Mutations in a minibinder against flagellar FliJ

The target is the flagellar FliJ protein from Sphingomonadales.

Target sequence: MSSKLVSRRQRLVRVRGVQHAQAVAETVRARDEAASIEHNAQRVARVRSDLFHNDSNMMGGTLAAYREMADRLERAGKQLEGALYDARKVIDHKQEKQVEASREKEIAERLREQASARVEAQREARISAIPPHKLLRMRMMAQSGDKE

Starting binder sequence: DKIEEIKEMVRELSEILIKLLTNSEDPEETIKKFASKLERAEELARNLDDKGDKKEFLKLLDKVKEWAKSAEEEEKEE

Co-folded model of the target and the binder:
Amino acid sequence: MSSKLVSRRQRLVRVRGVQHAQAVAETVRARDEAASIEHNAQRVARVRSDLFHNDSNMMGGTLAAYREMADRLERAGKQLEGALYDARKVIDHKQEKQVEASREKEIAERLREQASARVEAQREARISAIPPHKLLRMRMMAQSGDKE
Amino acid sequence: DKIEEIKEMVRELSEILIKLLTNSEDPEETIKKFASKLERAEELARNLDDKGDKKEFLKLLDKVKEWAKSAEEEEKEE
């Protein structure tokens, strides 16, 4: 009876462990996605900055070409900043799910520990109830191997 | 007009460059498109009558080429 309870609690611990590992993996993927977007945003910003560092007196045609490129880079950067904001919100959501899964795992572990402790306490109570002389006889009979 | 043609090519190159910088499409196909349009834009710039315009457009196209090369090299290091 108590052995079945401990076995059920051990299975629950394993299930919660898998669920926690899955939540951790989802958080990692969300962070990788945000990092990728941030990296791309930085590359776009570097190119835009480089475009302006070599400023010179430009003809009308050349000035228009520089302006068009700067406008496109700025728009791409703003789109990436918006995507980064959204990706960071996904991280927050996945982190909340991870904390919840970790808490559920801790609860399952505590319940298993309580069940195991109760089984051990019951075993100790039964042994302690055996009178000392009777316990000695039982040990002597087990050691001798002789049948009476 | 030649200048209007080059401005159109710069617009197209800008779009392709952004795709290269953001890894948004197949990099091999995107690089091929970029190289083809860059070559055409360089040819048009070389045929400009105004020496000032020619020099500045070729300078801009050289920067665009280097940004694309830098993006490709950064990708390989990762």
């Amino acid at each position: 009876m108590s052995s079945k309870l401990v076995s059920r609690r051990q299975r629950l611990v394993r299930v919660r462990g898998v669920q926690h590992a899955q939540a951790v993996a989802e958080t990692v993927r969300a962070r990788d996605e945000a990092a990728s977007i941030e990296h791309n945003a930085q590359r776009v910003a570097r190119v835009r900055s480089d475009l302006f560092h070599n400023d010179s007196n430009m003809m009308g045609g050349t000035l228009a070409a520089y302006r068009e490129m700067a406008d496109r880079l700025e728009r791409a950067g703003k789109q990436l900043e918006g995507a980064l904001y959204d990706a960071r919100k996904v991280i927050d959501h996945k982190q909340e799910k991870q904390v919840e899964a970790s808490r559920e795992k801790e609860i399952a572990e505590r319940l298993r520990e309580q069940a195991s402790a109760r089984v051990e306490a019951q075993r100790e109570a039964r042994i302690s109830a055996i009178p000392p002389h009777k316990l000695l006889r039982m040990r002597m009979m087990a050691q001798s191997g002789d049948k009476e | 007009d030649k200048i209007e043609e080059i401005k159109e090519m710069v617009r197209e190159l800008s779009e392709i460059l952004i795709k290269l910088l953001t890894n948004s499409e197949d990099p091999e196909e995107t690089i091929k498109k970029f190289a083809s349009k860059l070559e055409r834009a360089e040819e048009l710039a070389r045929n400009l009558d105004d020496k000032g315009d020619k020099k500045e457009f070729l300078k801009l196209l050289d920067k665009v080429k280097e940004w694309a090369k830098s993006a490709e090299e950064e990708e390989k290091e990762e």

Nothing here is measured: all structures and effects on binding come from computational prediction.

Step 1. F57V — predicted call: far worse. In the starting design, Phe57 on binder helix 3 rests against target Gly61, Thr62 and Ala65, whereas the variant cannot be placed reliably on the target. These small target residues probably leave a shallow surface that an aromatic ring covers and the shorter valine cannot reach. The starting design remains the parent sequence.

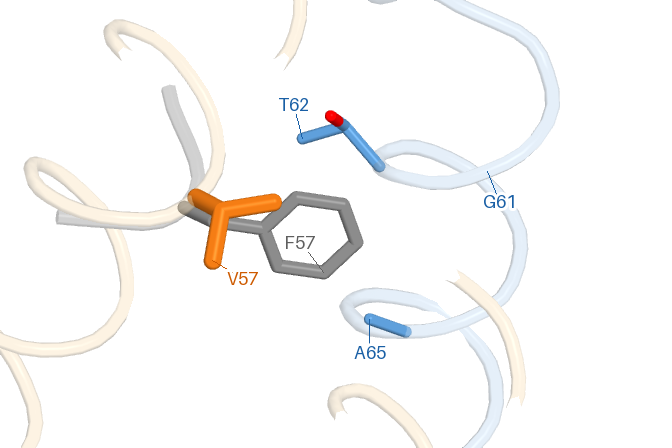
F57V laid onto the parent's pose beside target Gly61, Thr62 and Ala65, with the old side chain gray, the new one orange and target residues blue. These views use one predicted model apiece and draw its polar contacts as dashes; only those that persist from model to model count as bonds in the text.

Step 2. The model suggests that S14V, I18F and E74Y together leave affinity far lower, with no dependable binding geometry. In the parent's helix 1, Ser14 meets target Met69, and Ile18 lies against target Arg72, Leu73 and Ala76. On helix 3, Glu74 forms salt bridges with target Arg43 and Arg46. Crowding or the lost charge could be responsible, and the set is discarded.

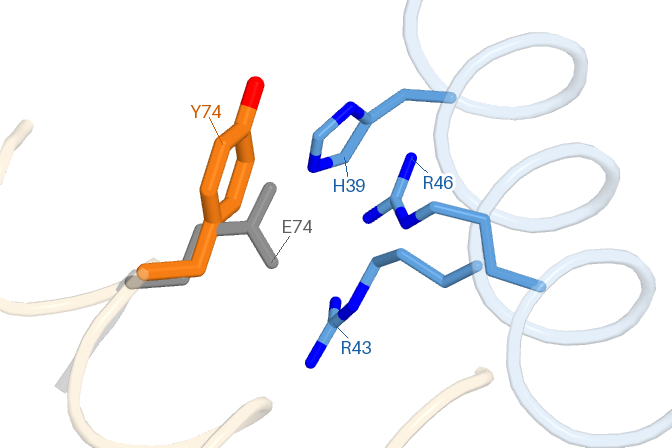
E74Y laid onto the parent's pose, with target His39, Arg43 and Arg46.

Step 3. Judged against the parent sequence, R11L, E15R and L21I confer greatly diminished predicted binding. On binder helix 1, Arg11 originally contacts target Glu68 and Arg72, Glu15 pairs with that same arginine, and Leu21 sits against target Val44 and Val47. The variant's placement is uncertain, and it is dropped. Charge reversal opposite target Arg72 is a plausible cause, although no mutation is isolated.

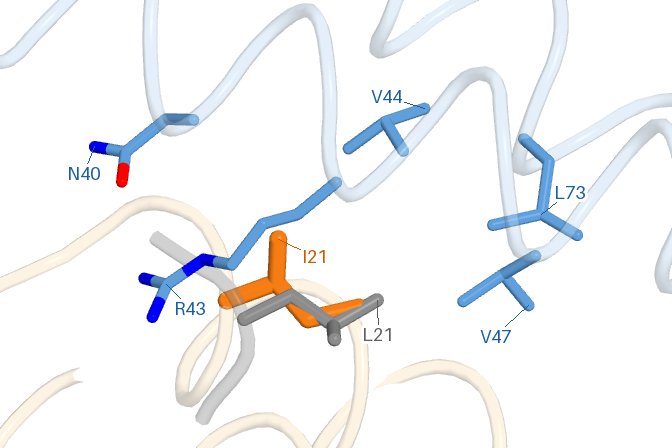
L21I with target Asn40, Arg43, Val44, Val47 and Leu73.

Step 4. For D53L, the predicted call is no real difference. Asp53 on binder helix 3 only grazes target Met59 and Thr62. Leucine settles against that methionine, but binder Phe57 loses contact with target Gly61. The gain and loss may offset each other, and the parent sequence stands.

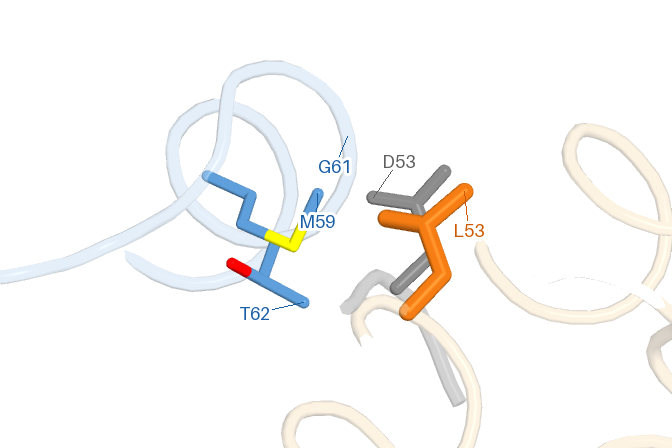
D53L with target Met59, Gly61 and Thr62.

Step 5. The model suggests that L20F leaves affinity lower than before. Leu20 on binder helix 1 merely brushes target Arg43, yet the variant has no reliable docked position. The interface contacts do not explain this; the larger ring may disturb the binder's own packing. Leucine stays.

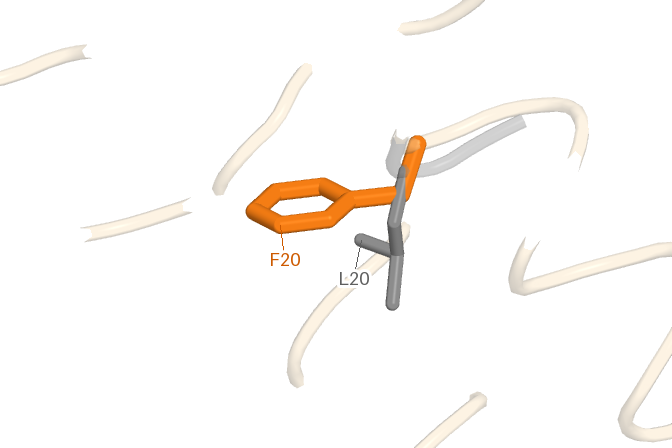
L20F, with no target residue near enough to be drawn.

Step 6. Relative to the parent sequence, L20A confers weaker predicted binding. The complex again becomes uncertain, despite the leucine's marginal contact with target Arg43, and the mutation is dropped. Since both a larger and a smaller side chain fare worse, this position may need a particular volume to support helix 1.

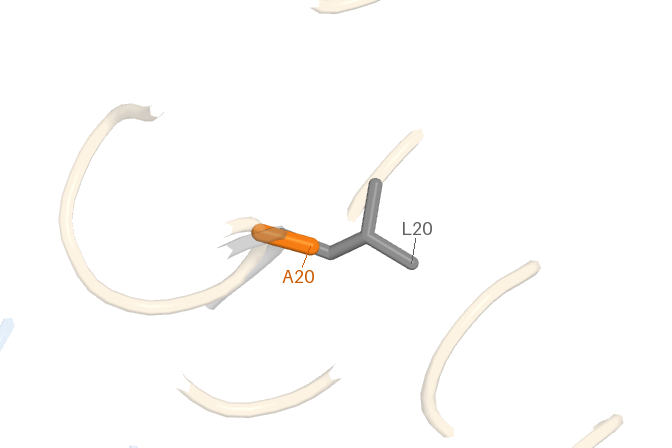
L20A, with no target residue in drawing range.

Step 7. W67Y — predicted call: better. Trp67 on binder helix 3 lies against target Val47, Asp50, Leu51 and Met69 and hydrogen-bonds to the aspartate. Tyrosine preserves these contacts and adds a hydrogen bond to the backbone of target Leu51. A smaller ring tipped with a hydroxyl appears to suit this mix of nonpolar and polar groups. W67Y enters the parent sequence.

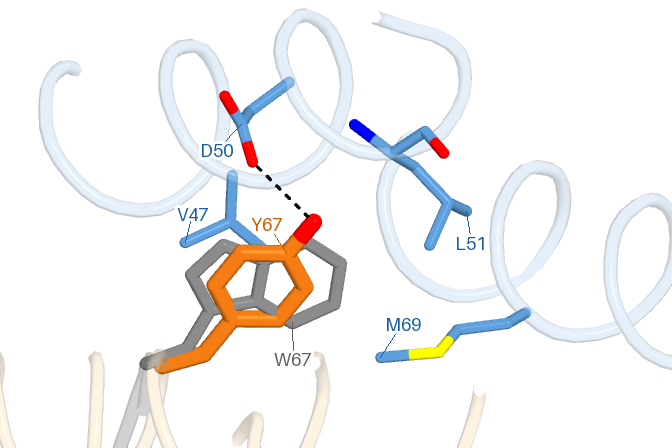
W67Y with target Val47, Asp50, Leu51 and Met69.

Step 8. According to the model, L20P leaves affinity far lower. The parent's Leu20 hardly reaches target Arg43, but with proline no trustworthy complex emerges. Proline lacks the amide hydrogen needed within a helix, so it probably distorts helix 1 beside binder Leu21 and Thr22, which both contact the target. It is not retained.

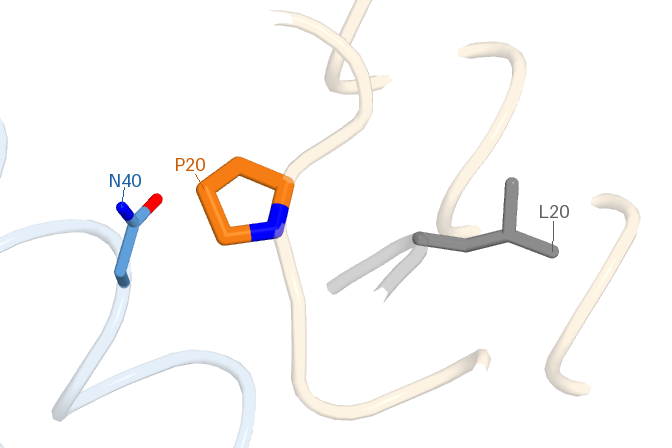
L20P laid onto the parent's pose, with target Asn40.

Step 9. Judged against the parent sequence, E75N confers improved predicted binding. Glu75, near the end of binder helix 3, forms a salt bridge with target Arg43, and asparagine replaces this with a hydrogen bond. The contacts alone do not explain the gain, though a neutral partner may ease repulsion within the binder's glutamate-rich tail. E75N is carried forward with W67Y.

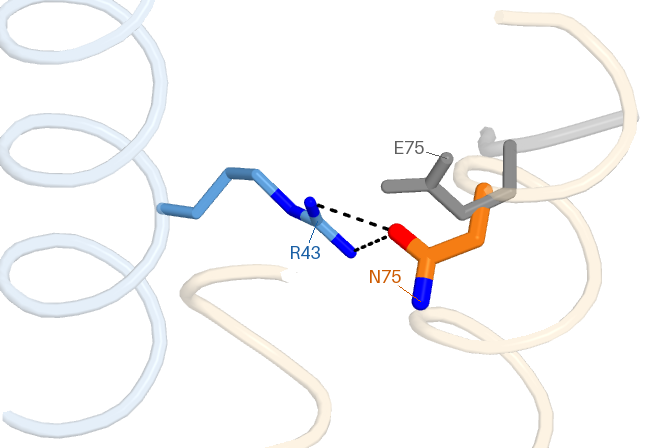
E75N with target Arg43.

Step 10. For V64L, the predicted call is worse. Both side chains on binder helix 3 contact target Met69, and the variant also gains a hydrogen bond from the backbone of binder Leu20 to target Arg43. Nothing in these contacts accounts for the decline, although the longer leucine may fit the space less comfortably. Valine is kept.

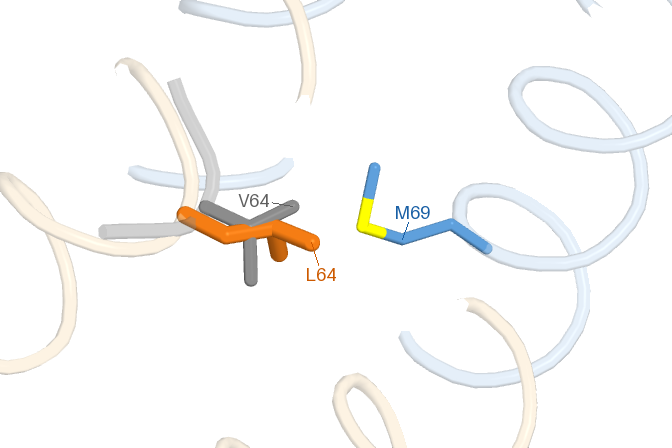
V64L with target Met69.

Step 11. The model suggests that N23V, K63W and E74W leave affinity much lower. Val23, in a binder loop, skims target Asn40 where asparagine has no steady contact. On helix 3, Trp63 replaces a loosely engaged lysine and occupies target Val47, Leu51 and Met69, while Trp74 touches target Arg43 without the former salt bridge. Binder Tyr67 loses target Met69, and the backbones of binder Leu21 and Thr22 lose their hydrogen bonds to target Arg43 and Asn40. The added bulk may displace established contacts, but individual effects cannot be separated. None is kept.

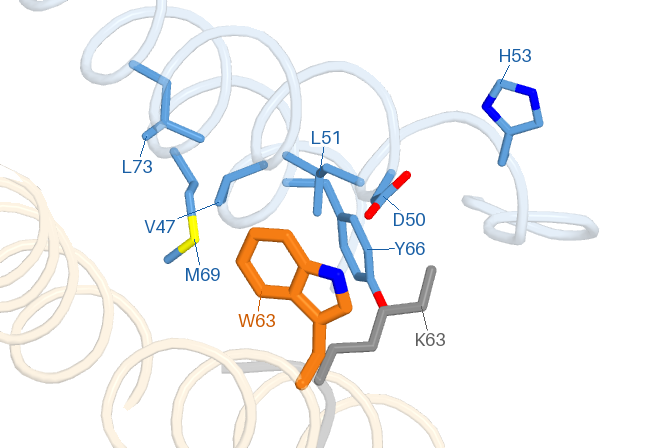
K63W with target Val47, Asp50, Leu51, His53, Tyr66, Met69 and Leu73.

Step 12. Compared with the parent sequence, D53E confers essentially no change in predicted binding. Binder Asp53 lightly touches target Met59 and Gly61, and the longer glutamate hydrogen-bonds to that glycine's backbone. Binder Lys7, Ser14 and Leu60 gain contacts with target Ala64, Arg72 and Ala65, respectively, while binder Phe57 loses target Gly61. The rearrangement brings no evident net benefit, and the parent is unchanged.

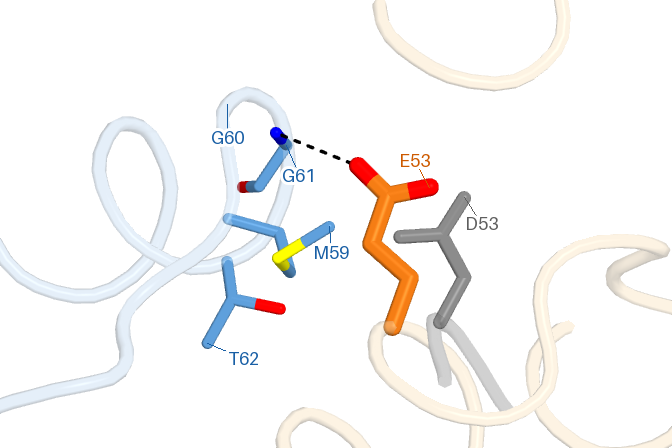
D53E with target Met59, Gly60, Gly61 and Thr62.

Step 13. T22S — predicted call: about the same. At the end of binder helix 1, serine gives up threonine's contact with target Leu80 but keeps the hydrogen bond to target Asn40, which uses the binder's backbone. New hydrogen bonds link the backbone of binder Leu20 to target Arg43 and binder Glu74 to target His39, while binder Tyr67 loses target Met69. These shifts may cancel, and threonine stays.

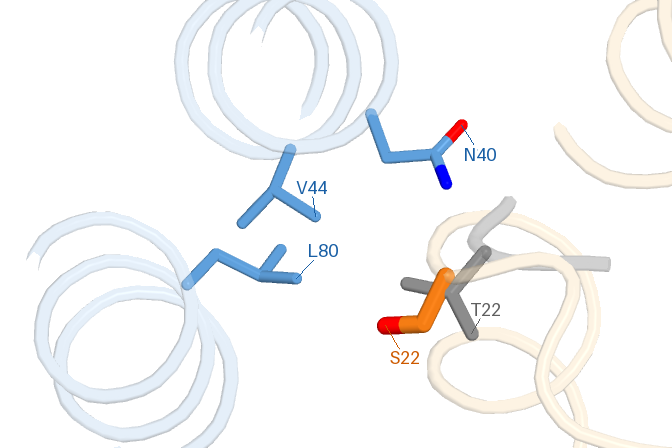
T22S with target Asn40, Val44 and Leu80.

Step 14. The model suggests that R11K, S14E and F57Q leave affinity far lower, with the binder's placement unresolved. In the parent, Arg11 lies against target Glu68 and Arg72, Ser14 against target Met69, and Phe57 against target Gly61 and Thr62. Burying a charge beside methionine could be costly, as could removing the aromatic ring, consistent with step 1. The set is discarded.

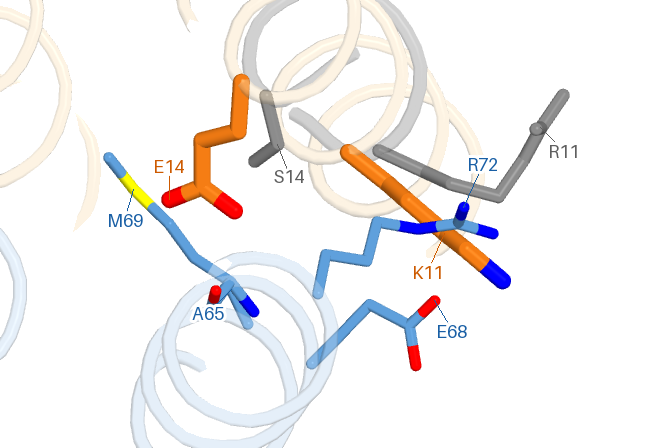
S14E and R11K laid onto the parent's pose, with target Ala65, Glu68, Met69 and Arg72.

Step 15. Judged against the parent sequence, L20M confers no appreciable change in predicted binding. Methionine, like leucine, only brushes target Arg43, and binder Lys63 gains a hydrogen bond to the backbone of target His53. Alongside the phenylalanine, alanine and proline results, this suggests that the position needs a helix-compatible, nonpolar side chain of roughly leucine's size. The parent keeps Leu20.

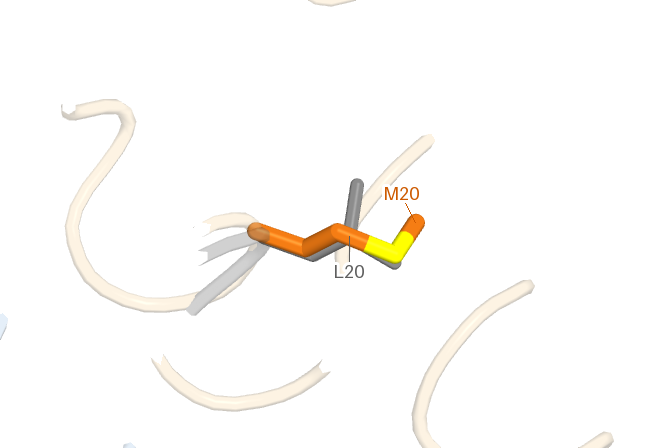
L20M, with no target residue close enough to show.

Step 16. For K7R, S14T and D53E together, the predicted call is better. On binder helix 1, Lys7 scarcely reaches target Gly61 and Ala64, whereas arginine rests on the alanine and forms a salt bridge with target Glu68. Binder Thr14 keeps serine's contact with target Met69 and adds target Arg72, while binder Glu53 stays peripheral. Binder Phe57 regains target Ala65, and binder Arg11 no longer sits against the like-charged target Arg72. Because D53E alone is neutral in step 12, the helix 1 mutations are the likelier source of the gain, though neither is tested separately. All three are carried forward.

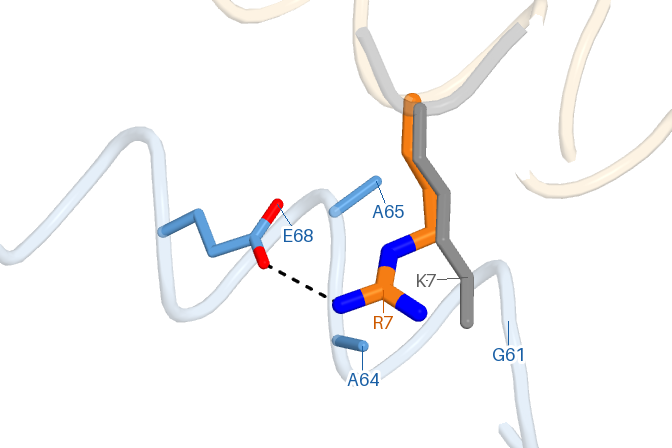
K7R with target Gly61, Ala64, Ala65 and Glu68.

The best design overall comes from step 16 and carries K7R, S14T, D53E, W67Y and E75N. It is predicted to bind far better than the starting design, and its interface is modelled with confidence.

Final binder sequence: DKIEEIREMVRELTEILIKLLTNSEDPEETIKKFASKLERAEELARNLDDKGEKKEFLKLLDKVKEYAKSAEEENKEE

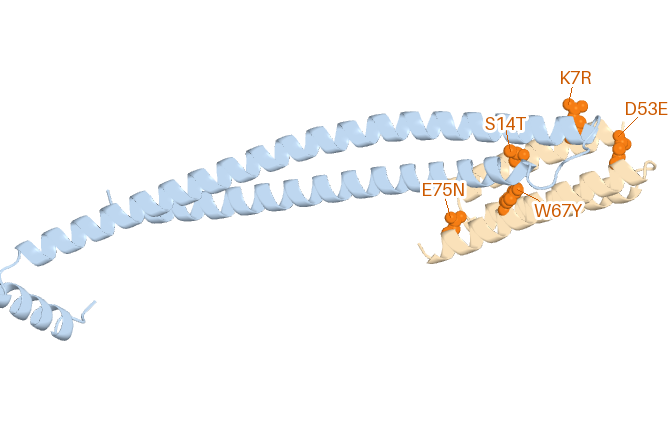
The final complex, with the target pale blue, the binder pale orange and side chains that differ from the start as orange spheres.

The predictions favor a binder that lays closely fitted, largely nonpolar side chains from helices 1 and 3 across the target's helices. On helix 1, Ile18 covers target Leu73 and Ala76, Leu21 covers target Val44 and Val47, and the small, uncharged Thr14 meets target Met69 and Arg72. On helix 3, the preferences are phenylalanine at 57 over target Gly61, Thr62 and Ala65, a compact valine at 64 against target Met69, and tyrosine at 67 for both packing and hydrogen bonding around target Asp50.

Around this core, the favored design supplies complementary polar groups. Binder Arg7 and Arg11 pair with target Glu68, binder Glu15 with target Arg72, and binder Lys59 and Lys63 with target Asp55. Target Arg43 takes a salt bridge from binder Glu74 and a hydrogen bond from the neutral binder Asn75. Binder position 53 tolerates leucine or glutamate, and position 22 tolerates serine. Position 20 does best with leucine or methionine despite its minimal target contact.

The predictions disfavor valine at binder position 57, leucine at 64, and phenylalanine, alanine or especially proline at 20. Less certainly, because these mutations occur only in combinations, they also argue against a positive charge at 15, a negative charge at 14, and bulky aromatic residues at 18, 63 or 74.